The binder covers a surface of the BppU N-terminal domain-containing protein made up of a strand near the start of the chain, the loop and strand that follow it, and a neighbouring patch rich in aspartate.

Target sequence: MANSMQMTVNDTAPSAQATLKAGKPKAAVDIQSATIKFHMTDAAEKLKVNAVANNDQVGDGSDGTKGDVSYDWDPADTDTEGKYKAHWEVTYSDGTIQTFPTPGNNTIIFHGELA

Starting minibinder, 94 residues: SLNDVRIEIVQEPSISDPRVAALAERFVRRAVRRMRRQFRGSSGVRIRILLVEAELDPDEGTVNVTIDYYRIDAGGRPRRLARETMEFDIDDAD

This is the structural model for those sequences.
């Protein structure tokens, strides 16, 4: 459901990633042909990243990629230590917009040194 | 040089529950694909993906899988790139 990631500040690998899920019971969402955006806010709730992200689903996702998304970091995205909240925004081909996760958020931490 | 990245997978825990094992394998496979994509065309990149933990919470029906990502330098020394935890529902296992 909600993911967490810790990275060294100023690194750009690995990319952020998720498999988007919704419904009852939770299931991967078919995002075929949808546009994906990645949003990340700092501890003051100030927007740090608002960018187009990758739709990693292949076709209808029957190969196991259904709902898969990723975001390739720009160096400016990871340049400041701190704890961040992240969400994905999907715009479906019919124009419907949905945010993931809902409720909650993904957590991303950039720190200068952790082993 | 279609794919120069070399990826080593190391599993620390023994996993007896086959559903937990399947979810951990799924996460590792995605991690491998992500590293190959991010380092596509790069020469001499060595990556270690370490499965650190896969733990079932039977009360919530969830599995938390933790992976460490390392880049291995020319001398064989690891530098950790990230630690990532992904939560799965146990019923996601196929």
């Amino acid at each position: 459901m909600a993911n967490s990631m810790q990275m060294t500040v100023n690194d750009t690998a690995p990319s952020a990633q998720a498999t988007l899920k919704a419904g009852k019971p939770k299931a991967a969402v078919d995002i075929q042909s949808a546009t994906i955006k990645f949003h990340m806010t700092d501890a003051a709730e100030k927007l740090k990243v608002n960018a187009v992200a990758n739709n990693d689903q292949v076709g209808d996702g029957s190969d196991g990629t259904k709902g898969d998304v990723s975001y390739d970091w720009d160096p400016a995205d990871t340049d400041t230590e701190g704890k961040y909240k992240a969400h994905w925004e999907v715009t479906y081909s019919d124009g419907t917009i949905q945010t993931f996760p809902t409720p909650g958020n993904n957590t991303i931490i950039f720190h200068g040194e952790l082993a | 040089s279609l794919n120069d990245v070399r990826i080593e997978i190391v599993q620390e825990p023994s996993i007896s529950d086959p559903r937990v094992a399947a979810l951990a394998e799924r996460f590792v496979r995605r991690a491998v694909r992500r590293m190959r994509r991010q380092f596509r065309g790069s020469s001499g990149v060595r990556i270690r993906i370490l499965l650190v933990e896969a733990e079932l919470d039977p009360d919530e029906g969830t599995v938390n899988v933790t992976i460490d990502y390392y880049r291995i330098d020319a001398g064989g020394r690891p530098r950790r790139l990230a630690r990532e935890t992904m939560e799965f529902d146990i019923d996601d296992a196929d």

All structures here are predicted, and every outcome comes from comparing modelled interfaces rather than from measurement.

The starting binder mainly uses helix 1 and strand 4. The helix lies along the target stretch from T12 to T19, while strand residues R83 and T85 pair their backbones with target Q6 and S4. Below, residues belong to the binder unless marked as the target's, and the parent sequence is the best design so far.

Round 1. The R34L variant is predicted to bind the target better. On helix 1, the arginine hydrogen bonds to target Q17 and the backbone of target S15, whereas leucine simply rests against that serine. Meanwhile R30 gains contact with target A18, and Y69 bonds to target Q17. Removing the long, charged side chain may give these residues room to settle. R34L enters the parent sequence.

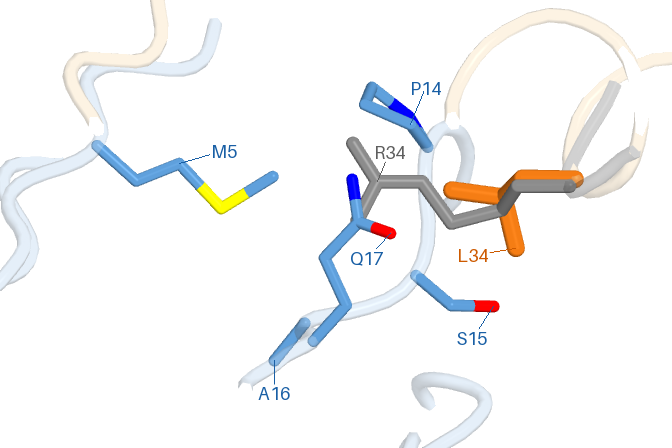
R34L near target S15 and Q17, with the old side chain gray, the new one orange and target residues blue. The close-ups each come from a single predicted structure, whose polar contacts are dashed; a bond that most other predictions lack is treated as absent in the text.

Round 2. With V5L/L23A/L34R in the binder, predicted affinity falls sharply. The restored arginine bonds to target Q17 again, and Y69 loses its bond to that residue. Positions 5 and 23 make no lasting target contact before or after. Undoing round 1 probably explains part of the loss, though the other substitutions could disturb the binder's own fold.

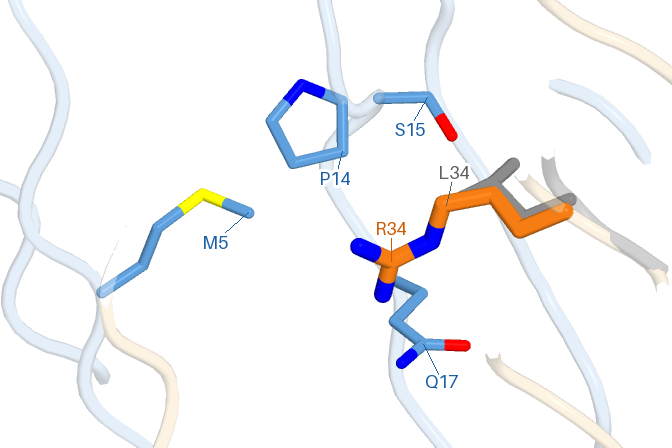
L34R beside target P14, S15 and Q17.

Round 3. Should the binder carry L81R/A82F, its affinity is expected to drop steeply. Locally, strand 4 gains: R81 pairs with the backbone of target T8 and forms a salt bridge to target D11, while F82 adds target M5 to alanine's contacts with target M7 and P14. However, R30, L34 and Y69 all lose contacts. The bulkier strand may push the rest of the binder out of place.

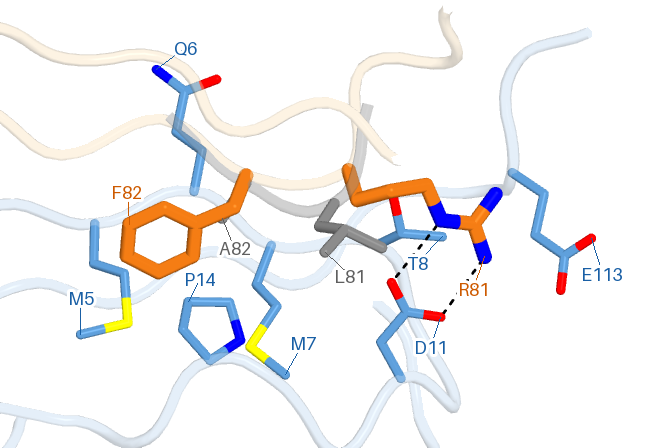
L81R/A82F among target M5, M7, T8, D11 and P14.

Round 4. The M35L/Y69H/R80F variant is a better predicted binder than the parent sequence. L35 on helix 1 and H69 on strand 3 both stay against target P14, although the tyrosine's bond to target Q17 disappears. On strand 4, where R80 only grazes the target, F80 makes a backbone hydrogen bond to target T8 and leans on target H111. Closer seating of the strand is a plausible cause, but no substitution is tested alone. All three are carried forward.

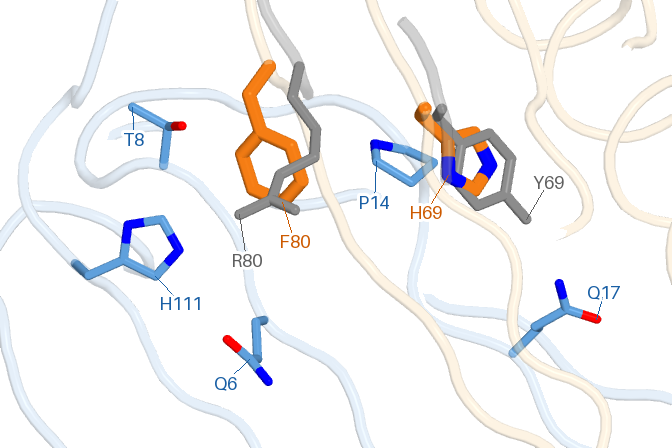
R80F and Y69H with target T8, P14, Q17 and H111.

Round 5. For R33F/F39I/R79L, the modelled interface binds far worse. I39 on helix 1 loses the phenylalanine's contact with target A13, and L79 on strand 4 cannot replace the arginine's salt bridges to target D11 and E113. Position 33 stays clear of the target. R30 also shifts from target Q17, A18 and T19 toward target D56, so the damage may be spread over several sites.

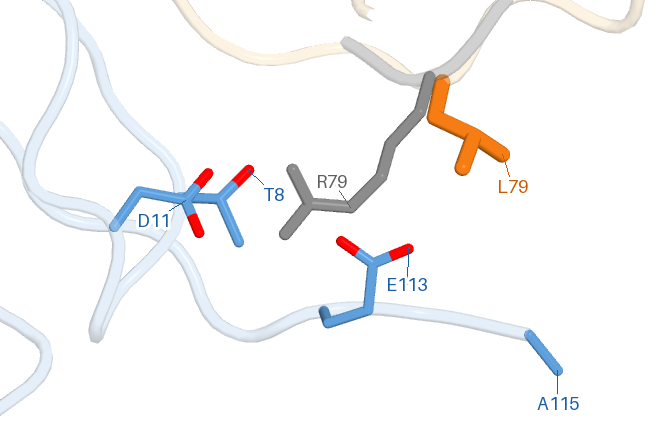
R79L near target D11 and E113.

Round 6. The takeaway for F27A/R83P/E87F is that predicted binding deteriorates badly. The variant cannot be placed reliably on the target, so its contacts are unknown. In the parent sequence, F27 brushes target Q17, R83 pairs with the backbone of target Q6, and E87 bonds to target M1 and N3. Proline has no backbone amide hydrogen and fits poorly in a paired strand, making R83P a reasonable but unproven suspect.

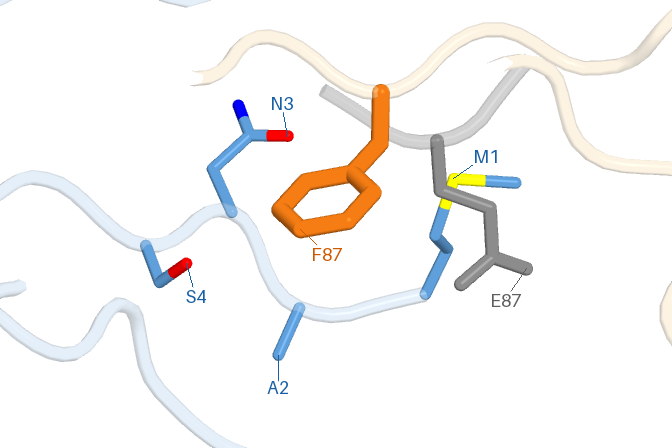
E87F by target M1, A2, N3 and S4.

Round 7. The L81H/E87I variant is predicted to bind worse. H81 preserves the pairing with target T8 and adds a hydrogen bond to target D11, and E84 gains one to target Q17. I87 keeps its backbone bond to target N3 but lets go of target M1. That loss may outweigh the gains, though the contacts do not settle which substitution is responsible.

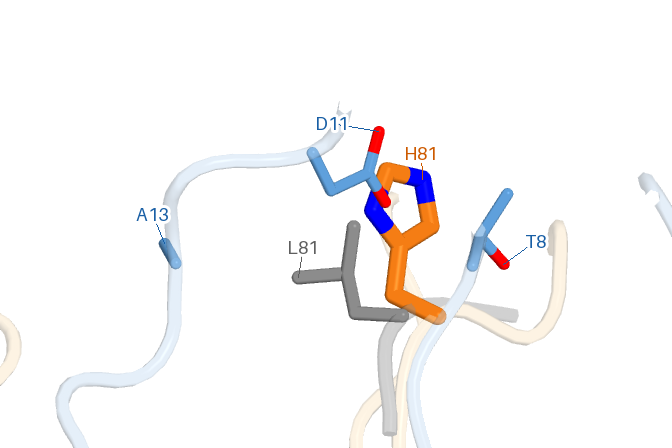
L81H next to target T8, D11 and A13.

Round 8. When F39L/R79I goes into the binder, computed affinity falls. As in round 5, position 39 leaves target A13 and position 79 gives up its salt bridges to target D11 and E113, this time with R30 undisturbed. The repeat suggests that the aromatic ring, the positive charge or both are useful, but the two positions change together in both rounds.

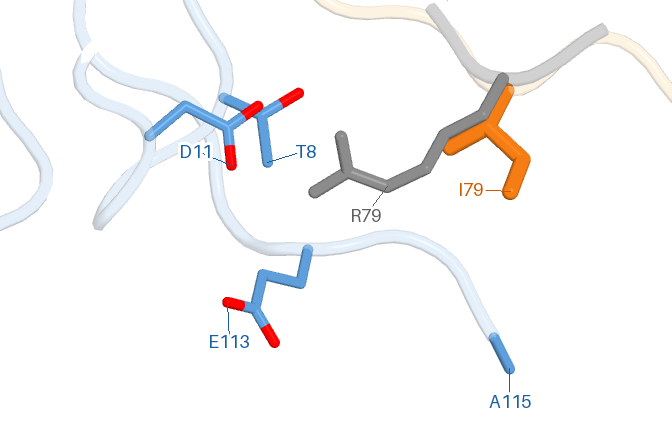
R79I with target T8, D11 and E113.

Round 9. If the binder carries R30S/L34R/H69T, its predicted affinity falls a long way. R30 spreads hydrogen bonds across target Q17, A18, T19 and V69 and forms a salt bridge with target D68, while the short serine reaches only target Q17. R34 picks up target P14 and S15, but T69 and L35 both leave that proline, and strand 4 loses its bonds to target T8. The disruption appears to span both halves of the interface.

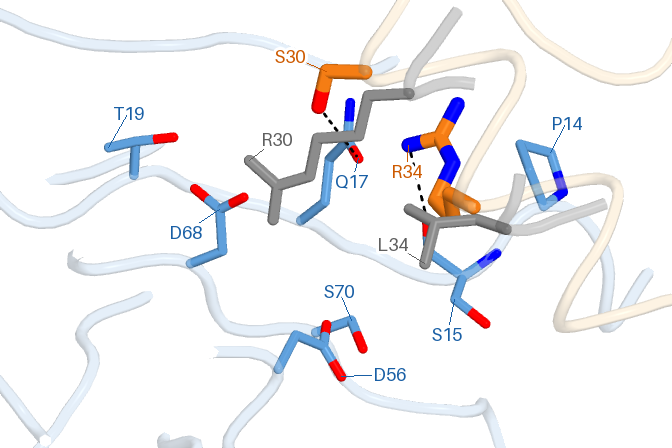
R30S and L34R among target P14, S15, Q17, T19 and D68.

Round 10. The Q38R/R83Q/D92Y variant is modelled as a worse binder than the parent sequence. On helix 1, R38 still bonds to target T12 but no longer lies against target A13. Q83 retains the strand pairing. In a binder loop, Y92 trades aspartate's salt bridge with target K21 for a glancing contact. Losing that charge pair could contribute, although its effect is not isolated.

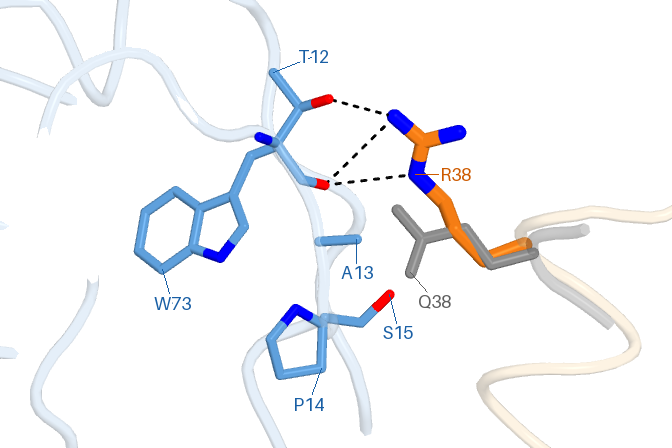
Q38R beside target T12, A13 and P14.

Round 11. For R33L, the modelled interface binds about the same. Neither side chain at this helix position holds a target contact, which fits the outcome. Elsewhere, R30 exchanges its bond to target T19 for a salt bridge to target D56, and E87 loses its bond to target N3. The parent sequence keeps R33.

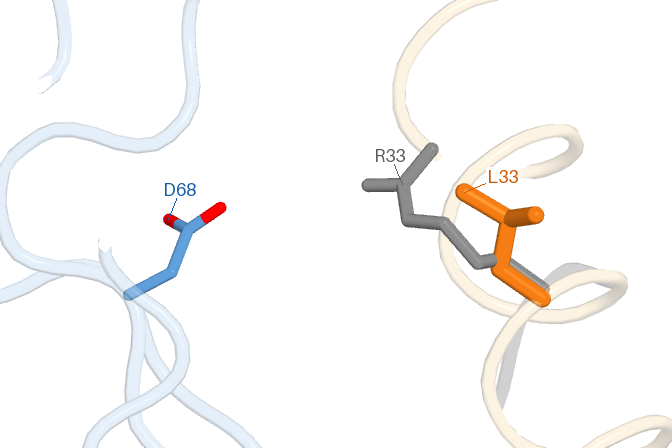
R33L shown with target D68.

Round 12. The takeaway for R83M is weaker predicted binding. Backbone pairing with target Q6 survives, and methionine adds packing against the same residue, but neighbouring A82 loses contact with target M7. A small shift in the strand might be responsible, though the contacts offer only a thin explanation.

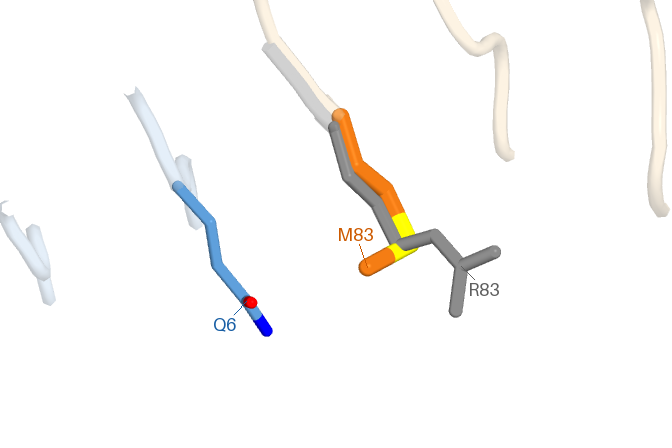
R83M next to target Q6.

Round 13. The R37N variant is predicted to bind the target worse. From helix 1, arginine forms salt bridges with target D56 and D72 and a hydrogen bond with target S70. Asparagine, shorter and neutral, makes none of these. As the only substitution in this round, it gives good reason to infer that the acidic patch favors a long, positive side chain.

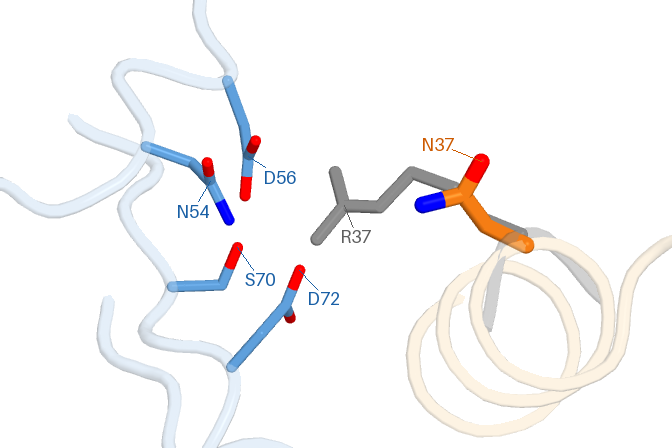
R37N facing target D56, S70 and D72.

Round 14. With Q38L in the binder, predicted affinity roughly holds. Leucine gives up glutamine's hydrogen bond to the backbone of target T12, stays against target A13 and also reaches target D72. New packing may offset the lost bond. E87 also loses its contacts with target M1 and N3, which cautions against blaming round 7 on that region alone. Q38L is not carried forward.

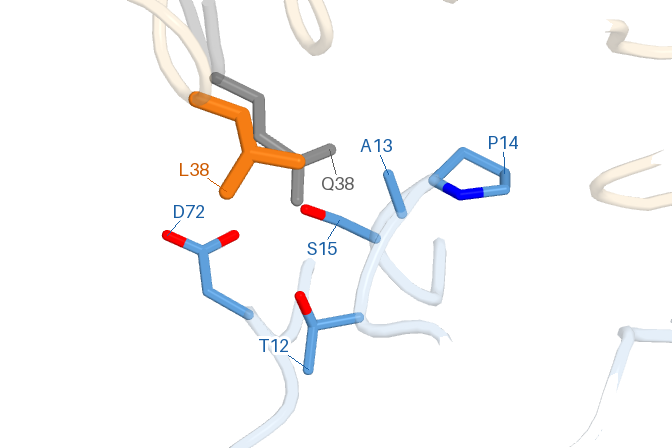
Q38L with target T12, A13 and D72.

Round 15. Should the binder carry R83S/E84S, its affinity is expected to stay about level. S83 keeps the backbone pairing with target Q6, while S84 only skims target M5, where glutamate sits firmly. F27 and M86 gain contacts with target Q17 and A18, respectively, perhaps in compensation. Arginine at 83 thus appears dispensable in this setting, so lost charge alone is a doubtful explanation for round 12. The parent sequence is unchanged.

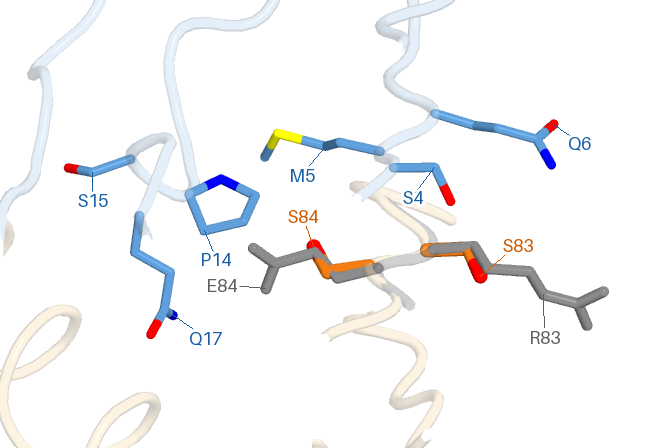
R83S/E84S along target S4, M5 and Q6.

Round 16. The R37I/R83F/E84D variant is a far worse predicted binder than the parent sequence. I37 loses the links to target D56, S70 and D72, echoing round 13. F83 keeps its pairing and lies against target Q6, D84 loosens from target M5, and E87 detaches from target M1 and N3. Losing R37 probably contributes, and the larger drop suggests a further cost from isoleucine or the strand substitutions.

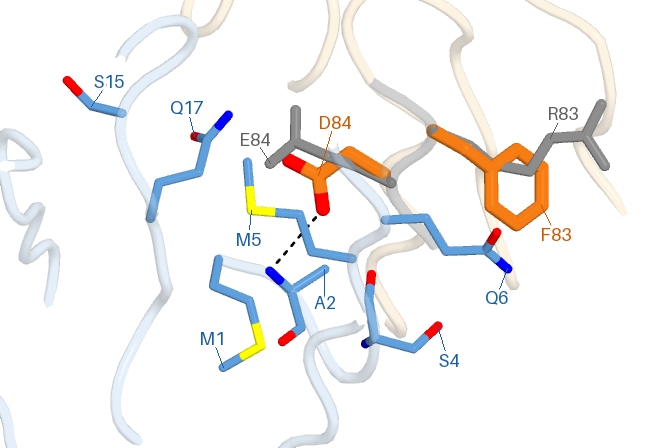
E84D and R83F near target S4, M5, Q6 and Q17.

Round 17. For A31V/L34F/R37E, the interface is predicted to bind much worse. No trustworthy arrangement of the complex emerges, so only the old contacts can guide an explanation. Glutamate at 37 would face target D56 and D72, where like charges should repel. Larger side chains at 31 and 34 might also crowd target Q17, which A31 just reaches and L34 already lies against.

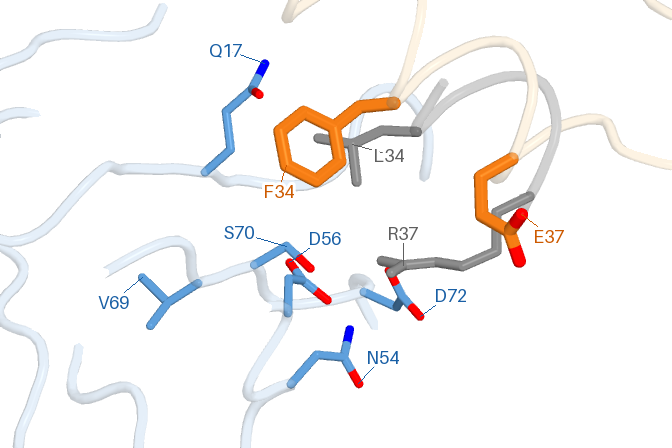
L34F and R37E with target Q17, D56, S70 and D72.

Round 18. The takeaway for A31S/E84N is that predicted binding improves. Serine adds a hydroxyl to helix 1 with little extra bulk, turning a marginal contact with target Q17 into a hydrogen bond. F27 now settles against that glutamine too. N84 keeps the contact with target M5 while shedding a negative charge. The new bond is an appealing explanation, but either substitution could contribute, and both enter the parent sequence.

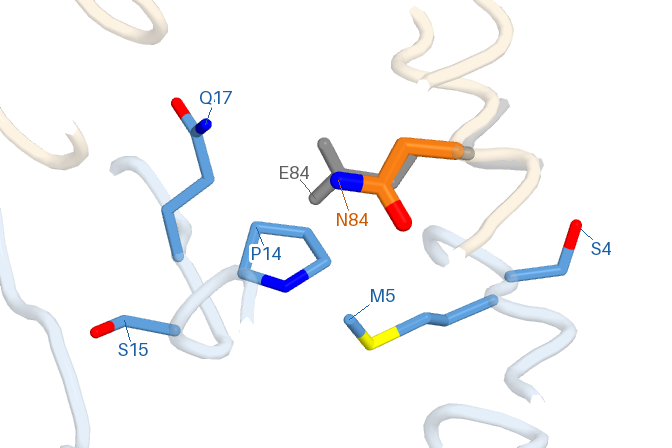
E84N beside target S4, M5 and Q17.

Round 19. The R30L/R83L variant is predicted to bind far worse. Leucine at 30 only brushes target Q17, T19 and D68, and cannot supply arginine's hydrogen bonds or salt bridge. F27 and S31 lose target Q17, and H69 loses target P14. New contacts from L83 and F80 to target Q6, and from Q38 to target S15, do not make up the difference. Together with round 9, this points to R30 as an anchor, although neither round changes it alone.

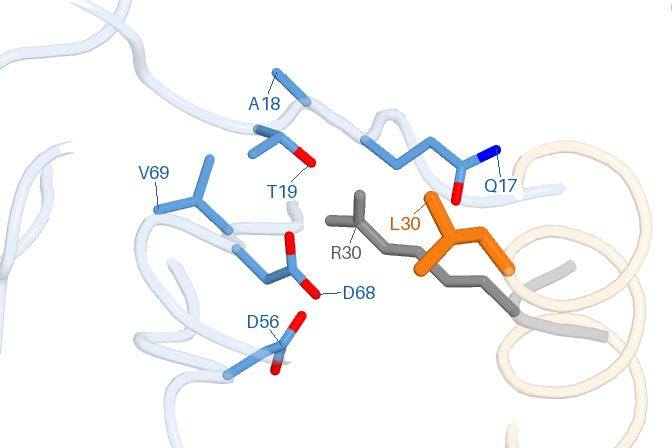
R30L among target Q17, A18, T19 and D68.

The best design is the parent sequence from round 18. It carries A31S/R34L/M35L/Y69H/R80F/E84N, has a confidently modelled interface, and is predicted to bind far better than the starting design.

Final sequence: SLNDVRIEIVQEPSISDPRVAALAERFVRRSVRLLRRQFRGSSGVRIRILLVEAELDPDEGTVNVTIDHYRIDAGGRPRFLARNTMEFDIDDAD

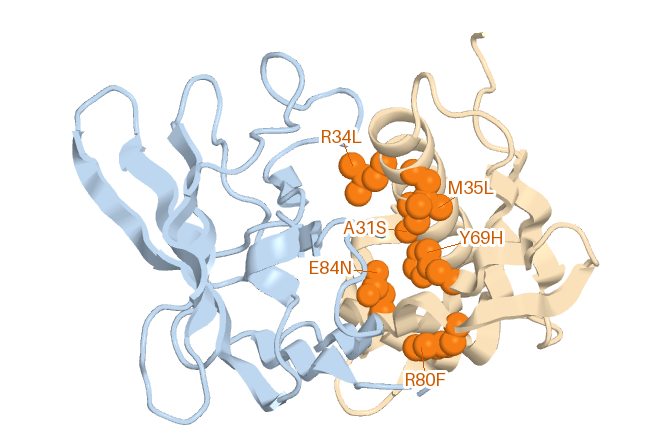
The whole final complex, with the target pale blue, the binder pale orange and the side chains that differ from the start as orange spheres.

On helix 1, the predictions favor long, positive side chains aimed at the target's aspartates: R37 for target D56 and D72, and R30 for target D68 and the polar groups around target Q17. Between them, leucine is preferred to arginine at 34, and the best design has a small hydrogen-bonding serine at 31. L35 and F39, with H69 from strand 3, cover target A13 and P14. Positions 33 and 38 both tolerate leucine.

On strand 4, the predictions favor intact backbone pairing from positions 81, 83 and 85 to target T8, Q6 and S4. The preferred combination has aromatic F80, small A82 and neutral, polar N84, flanked by charge pairs from R79 to target D11 and from D89 and loop residue D92 to target K21. Most of these preferences rest on grouped substitutions. The predictions argue against removing the arginines at 30 and 37, placing aliphatic residues at both 39 and 79, enlarging 81 and 82 together, or putting proline or a large hydrophobic residue at 83. Extra local contacts are a poor trade when the helix or strand loses its seating elsewhere.